A nanobody against a bacterial LuxR-type helix-turn-helix domain

The surface covered by the nanobody consisted of one helix, the loop and helical turn that follow it, and a short segment near the amino terminus. It belonged to a bacterial HTH luxR-type domain-containing protein.

Target sequence: MKEWTLSPLEKTCLRWISRGRTVAEIASLEGKSVADIEGYLQRALAALEVRSTEEAIAKANLSEPE

Starting nanobody: EVQLVESGGGLVQAGGSLRLSCAASGFTFSSSFMYWYRQAPGKQRVVVASIDSGGSAEYSNSVKGRFTISRDNAKNTVYLQMNSLKPEDTAVYYCARVVLRGGRVTHHWGQGTQVTVSS

Predicted structure:
């Protein structure tokens, strides 16, 4: 358990994805390059042992109630 | 086309060290995060180390303090220095590049290099 811990930035990127933002939009919002945002998301998915951002959001319970 | 070629595996006694290398081509290596995965017999392939484009590394708890990932962007090469090896580190080690497209990842794997740690 807890083999990996998501960083705050990785969680933030997943949260933006759950709200429908594209990687390019997240890069602009966070002041990072597209490659960096892709990397944070990839690392989050690897840490959660999932293959999609949809699965990551569900597993990390980051879906926004609306 | 993406190519990843791992080398440096072998048979080593517990407590020993090995250094793995991965030569990469076919993508912009200097801006990519790079990963080492391993697959023990009968187990799923899991990430053990990652390194961002600037050289900042993350590790699984099982290898932290014993393994060091590094990169040489001039040589398009990523390394894994493995110290204080244990029999439970026995696995095929894979260098990986990960691509995120449409919210899904795909992995580009090398062929893998076998590491066997004997007691």
């Amino acid at each position: 358990m807890k083999e990996w811990t998501l960083s705050p930035l990785e969680k933030t990127c997943l949260r933006w994805i759950s709200r429908g933002r594209t990687v390019a939009e997240i890069a602009s919002l966070e002041g990072k390059s597209v490659a960096d945002i892709e990397g944070y998301l990839q690392r989050a998915l690897a840490a959660l042992e999932v293959r999609s951002t949809e699965e990551a959001i569900a597993k990390a319970n980051l879906s926004e109630p609306e | 086309e993406v190519q990843l070629v791992e080398s440096g595996g072998g048979l080593v006694q517990a407590g020993g060290s090995l250094r793995l290398s991965c030569a990469a081509s076919g993508f912009t290596f200097s801006s990519s995060f790079m990963y080492w995965y391993r697959q023990a017999p009968g187990k799923q392939r899991v990430v053990v180390a990652s390194i961002d484009s600037g050289g900042s590394a993350e590790y699984s708890n099982s290898v932290k303090g014993r393994f060091t990932i590094s990169r040489d962007n001039a040589k398009n090469t990523v390394y894994l220095q493995m110290n204080s090896l244990k029999p439970e580190d026995t696995a095929v080690y894979y260098c990986a590049r990960v691509v995120l497209r449409g919210g899904r990842v795909t992995h580009h794997w090398g062929q893998g290099t076998q590491v066997t740690v004997s007691s």

Residues are numbered sequentially along each chain, without an antibody numbering scheme. At the start, the binder's CDR1 and CDR2 lay against the target helix around Arg43, CDR3 reached from Leu41 to Thr53, and framework residues met Lys2, Glu3 and Trp4. All structures and binding effects here are computed estimates that await experimental testing. Each variant was made from the best design so far, the incumbent, and compared with it.

Tyr59→Ile, in the binder's CDR2, was predicted to be neutral. The aromatic ring and its branched replacement both only grazed target Trp4, so there was apparently little packing to lose. Elsewhere, binder Val47 left target Ala46 and binder Arg104 approached the like-charged target Arg51. The starting design remained the incumbent.

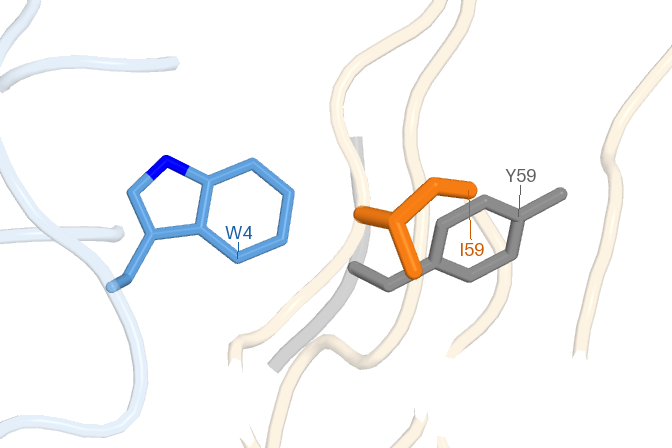
Tyr59→Ile, with the old side chain in gray, the new one in orange and target Trp4 in blue. Throughout, dashed lines are the polar contacts of just the one model drawn; the text follows the consensus of the predictions, so the two can differ.

Tyr59→Asp also had a neutral predicted effect and was not kept. The carboxylate brushed target Trp4 as lightly as the tyrosine had, while binder Ser50 settled against that tryptophan and binder Arg104 again neared target Arg51. Tolerance of both a hydrocarbon and an acid suggested a fairly exposed position.

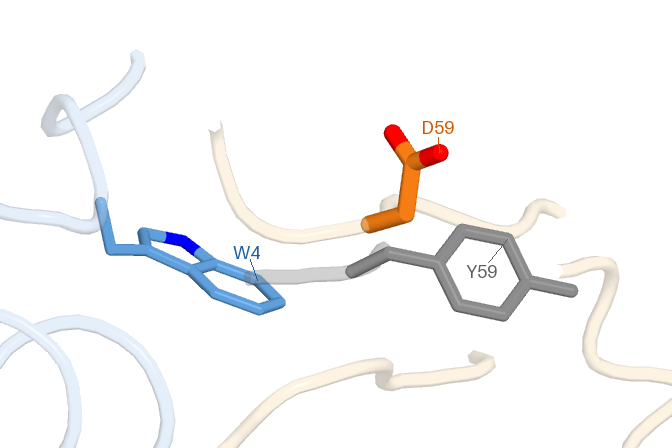
Tyr59→Asp beside target Trp4.

Tyr59→Met was predicted to be beneficial, and this variant became the incumbent. Methionine, flexible and unbranched, made the same marginal contact with target Trp4 as tyrosine, isoleucine and aspartate. The contacts did not explain its advantage.

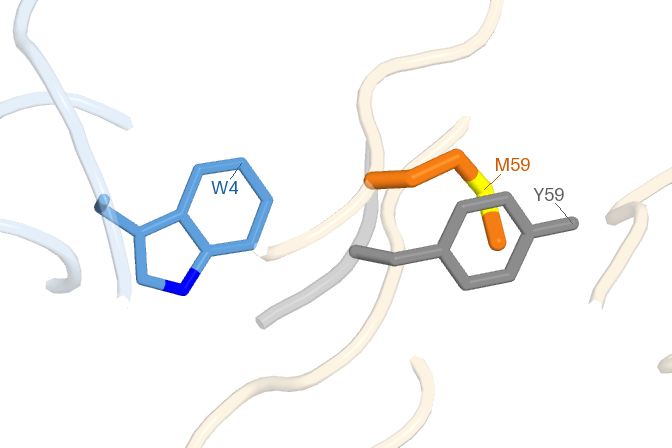
Tyr59→Met beside target Trp4.

In CDR1, Phe33→Asp was predicted to be strongly deleterious. The phenyl ring had rested on Asp36, Gly39, Tyr40 and Arg43 of the target, whereas the variant could not be placed reliably at all. Glycine leaves room on a helix surface for a flat ring. Aspartate probably left that space empty while bringing a negative charge toward Asp36.

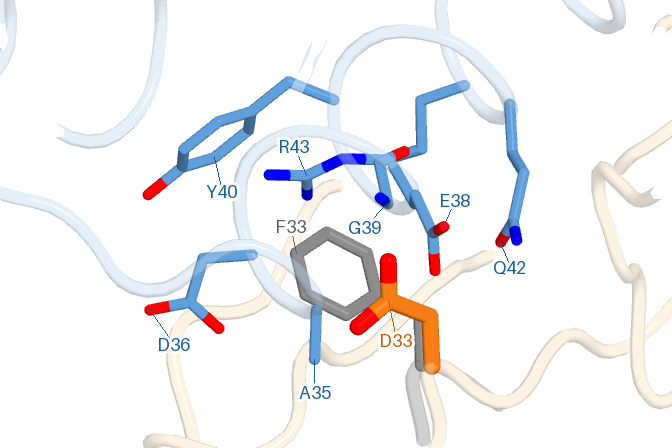
Phe33→Asp laid onto the incumbent's pose, with target Asp36, Gly39, Tyr40 and Arg43.

The prediction for Gly54→Ser, in CDR2, was neutral. Neither residue made lasting contact with the target, so the added hydroxyl had no evident partner there. A backbone hydrogen bond from binder Val47 to target Trp4 disappeared without apparent cost, and the incumbent stood.

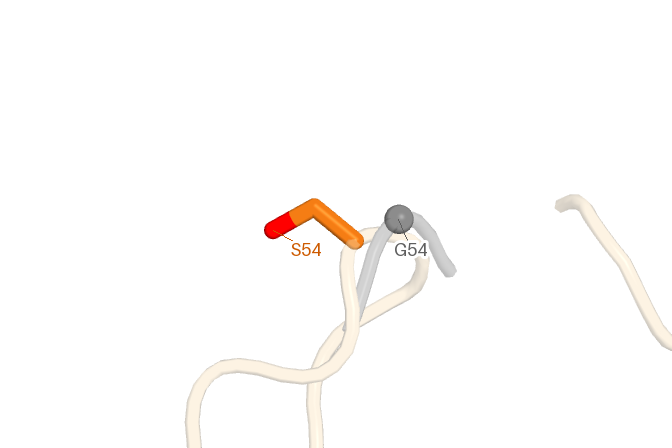
Gly54→Ser, with no target residue near enough to be drawn.

Phe33→Glu carried a strongly deleterious prediction. In place of the ring's fit against the target helix from Asp36 to Arg43, the model offered no dependable arrangement of the two proteins. Glutamate is one methylene longer than aspartate, but that was evidently no substitute for a broad, uncharged aromatic face.

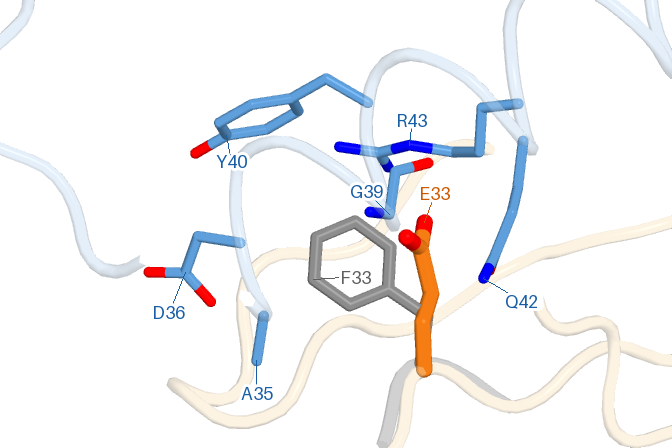
Phe33→Glu laid onto the incumbent's pose, with target Asp36, Gly39, Tyr40 and Arg43.

Phe33→Ser was predicted to be deleterious. Serine gave up the ring's packing and merely skimmed target Gln42. The binder also lost the Val47 backbone bond to target Trp4 and the Ser50 contact with target Arg43. The penalty was milder than with either acid, which suggested that removing the ring was costly in itself and that negative charge added to the cost. Phe33 stayed.

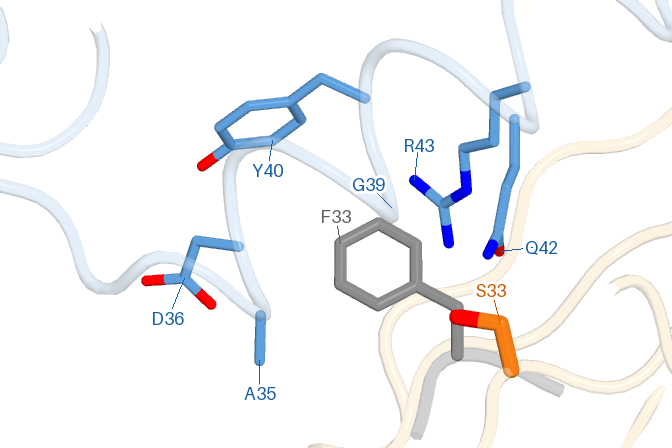
Phe33→Ser facing target Asp36, Gly39, Tyr40, Gln42 and Arg43.

The CDR2 mutation Asp52→Met was computed to be deleterious and was dropped. Aspartate had scarcely reached target Tyr40, while methionine packed against both Tyr40 and Arg43. However, binder Phe33 lost its contacts with target Asp36 and Arg43, and binder Ser50 also parted from Arg43. The longer side chain seemed to compete for a surface that its neighbors already used well.

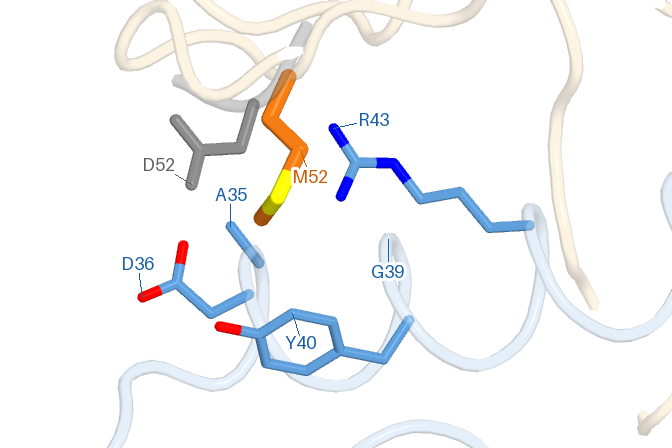
Asp52→Met with target Asp36, Tyr40 and Arg43.

Glu58→Tyr, also in CDR2, was predicted to be deleterious. Glutamate had lain against target Arg43, close to the like-charged target Glu10. Tyrosine kept the Arg43 contact, but the nanobody shifted. Binder Asp52 formed a salt bridge with target Lys32 while nearing target Asp36, and the backbone of binder Ser31 bonded to target Ser33. Binder Val47 lost its hold on target Trp4 and Ala46. The bulky ring may not have fitted the original arrangement, and the incumbent was retained.

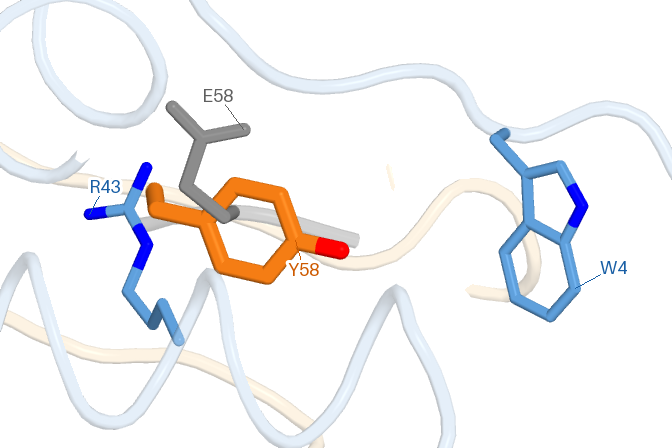
Glu58→Tyr with target Trp4 and Arg43.

For Glu58→Ser the predicted effect was beneficial. Serine still touched target Arg43 but placed no negative charge near target Glu10, and the only loss elsewhere was the contact of binder Ser50 with Arg43. Since tyrosine had also removed the charge, the gain probably depended on relieving repulsion without adding bulk. The new incumbent carried Ser58 and Met59.

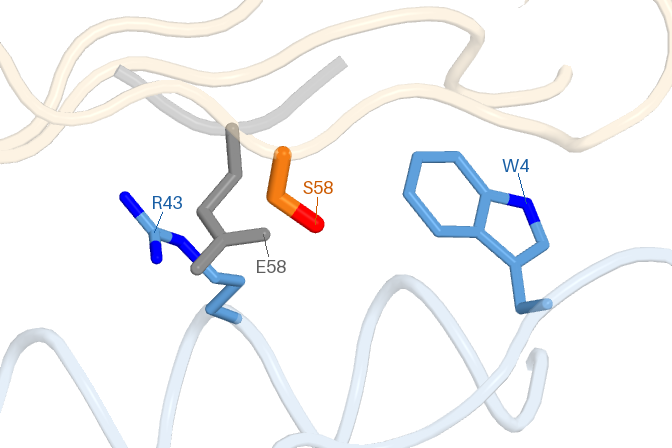
Glu58→Ser with target Trp4 and Arg43.

In CDR3, Val98→Ile was predicted to be beneficial and was added to the incumbent. Both residues packed against target Gln42 and hydrogen-bonded to it through their backbone. Binder Ser50 regained target Arg43 and binder Ser62 gained a backbone bond to target Glu3, while binder Ser56 lost one to Arg43. The extra carbon may have improved the fit while preserving the β-branched shape, although the local contacts were unchanged in kind.

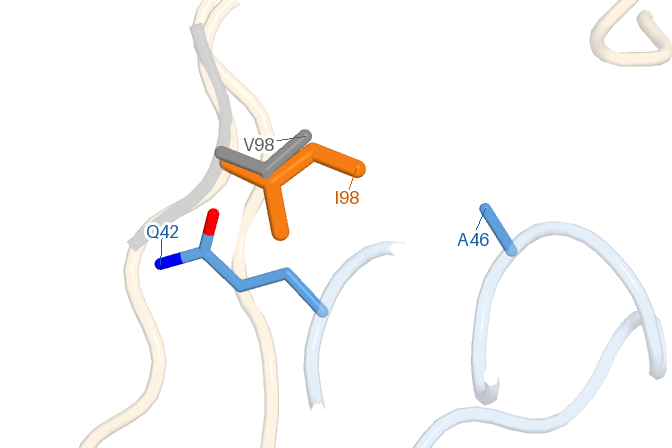
Val98→Ile with target Gln42 and Ala46.

His107→Tyr, further along CDR3, was neutral in the prediction. Histidine had no persistent target partner, and the larger ring only just reached target Val50, presumably burying too little surface to matter. Binder Arg104 moved away from target Arg51, but separating those positive charges brought no net gain. His107 was kept.

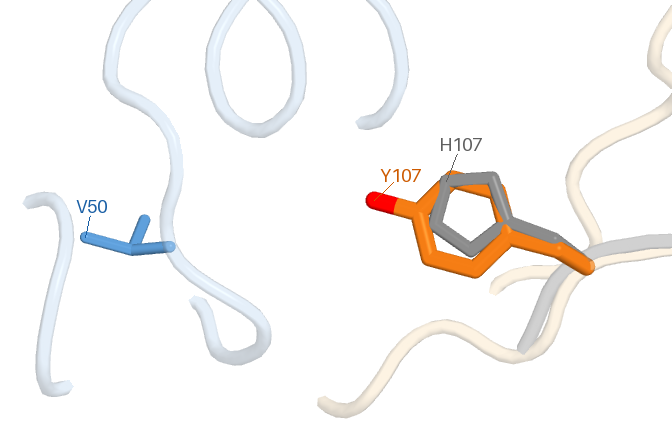
His107→Tyr near target Val50.

Ile98→Thr was predicted to be strongly deleterious. Threonine made a side-chain hydrogen bond to target Gln42 in place of isoleucine's packing and backbone bond. New contacts from binder Leu100 to target Glu38 and Gln42 did not compensate. Because threonine is close to valine in shape, polarity seemed a likelier cause than size alone, even opposite a polar glutamine. Ile98 remained.

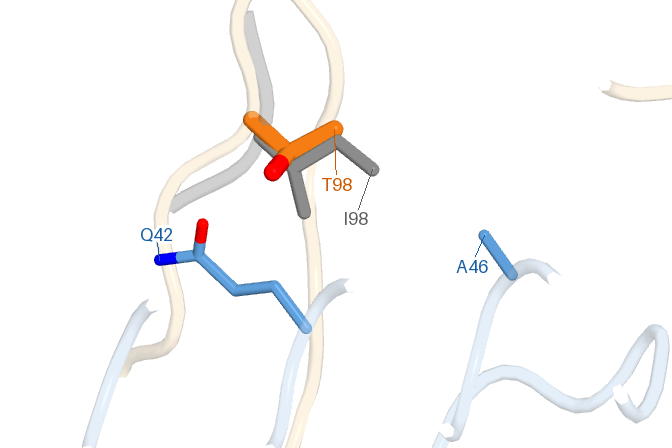
Ile98→Thr with target Gln42 and Ala46.

A strongly deleterious effect was predicted for Ser50→His, in CDR2. The small serine had sat against target Arg43, and with histidine no trustworthy model of the complex emerged. Earlier variants had lost the serine's contact without penalty, so crowding by the imidazole ring was the more plausible explanation. The mutation was discarded.

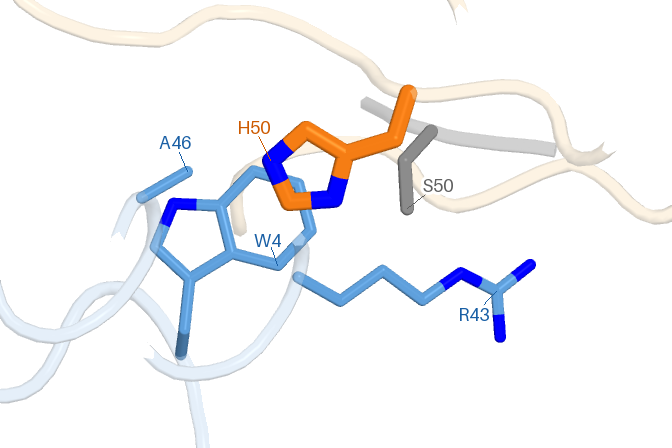
Ser50→His with target Trp4, Arg43 and Ala46.

Ser53→Asp, in the same loop, was predicted to be neutral and was not adopted. It exchanged a hydrogen bond to target Asp36 for a close approach of two negative charges. Elsewhere, binder Ser56 recovered its backbone bond to target Arg43, binder Leu100 met target Glu38, and binder Ser50 left Arg43. The gains, or screening by solvent, may have offset the unfavorable pairing.

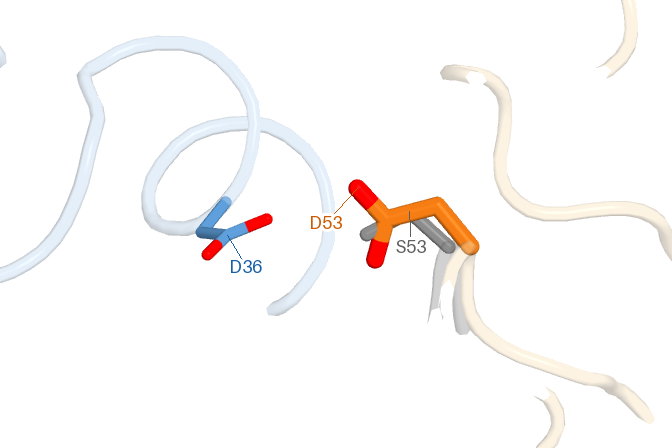
Ser53→Asp beside target Asp36.

With Ser58→Leu, the prediction was deleterious. Leucine preserved serine's contact with target Arg43 and added one with target Trp4. Yet binder Ser60 lost both its hydrogen bond and its packing with target Glu3, and binder Val47 separated from target Ala46. As with tyrosine, a larger residue here appeared to unsettle the framework contacts, and Ser58 stayed.

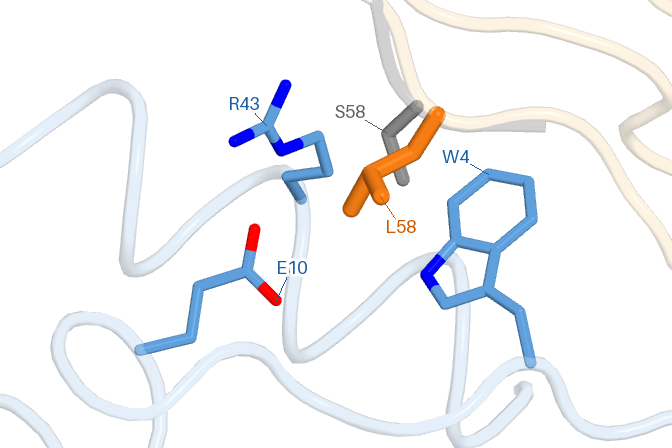
Ser58→Leu with target Trp4, Glu10 and Arg43.

The CDR3 mutation Val105→Tyr was predicted to be strongly deleterious. Both side chains lay against target Leu45 and Arg51, but valine's backbone-to-backbone hydrogen bond with Arg51 gave way to a bond from tyrosine to the backbone of target Val50. Binder Ser60 and Asn61 lost hydrogen bonds to target Glu3 and Lys2, respectively, and binder Val47 left target Ala46. The large ring probably pried the paired backbones apart and disturbed the wider interface. Val105 was retained.

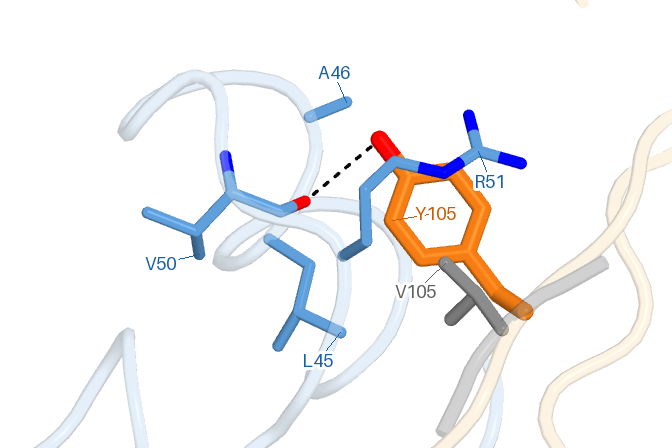
Val105→Tyr with target Leu45, Ala46, Val50 and Arg51.

The best design overall combined Glu58→Ser, Tyr59→Met and Val98→Ile. It was predicted to be far better than the starting nanobody, although its interface was modelled with only moderate confidence.

Final nanobody: EVQLVESGGGLVQAGGSLRLSCAASGFTFSSSFMYWYRQAPGKQRVVVASIDSGGSASMSNSVKGRFTISRDNAKNTVYLQMNSLKPEDTAVYYCARIVLRGGRVTHHWGQGTQVTVSS

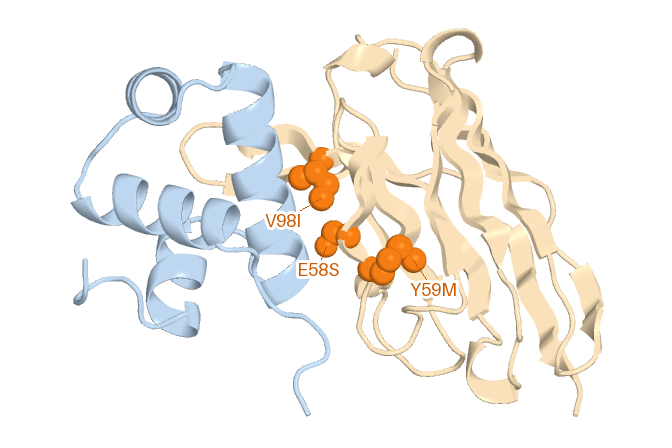
The final complex, with the target in pale blue, the binder in pale orange and the side chains that differ from the start as orange spheres.

Against this target, the predictions favored a binder with an aromatic ring at position 33, covering the target helix around Gly39, and a branched hydrocarbon at position 98 against target Gln42, isoleucine being the best tried. They favored small, uncharged serines at 50 and 58 beside target Arg43, and a compact valine at 105 that allowed backbone pairing with target Arg51. Methionine was preferred at 59 for no visible reason, while 53, 54 and 107 each tolerated the one change tried. The modelled interface also rested on binder positions that were never varied: Tyr35 and Leu100 on the target helix, Gly103 paired with target Thr53, and Val47 and Ser60 to Ser62 on the target's amino-terminal segment.

The predictions disfavored serine and especially acids at binder position 33, polar threonine at 98, and the bulkier replacements tried at 50, 52, 58 and 105. On this surface, a new contact tended to be a poor trade when it displaced packing or backbone hydrogen bonds already in place.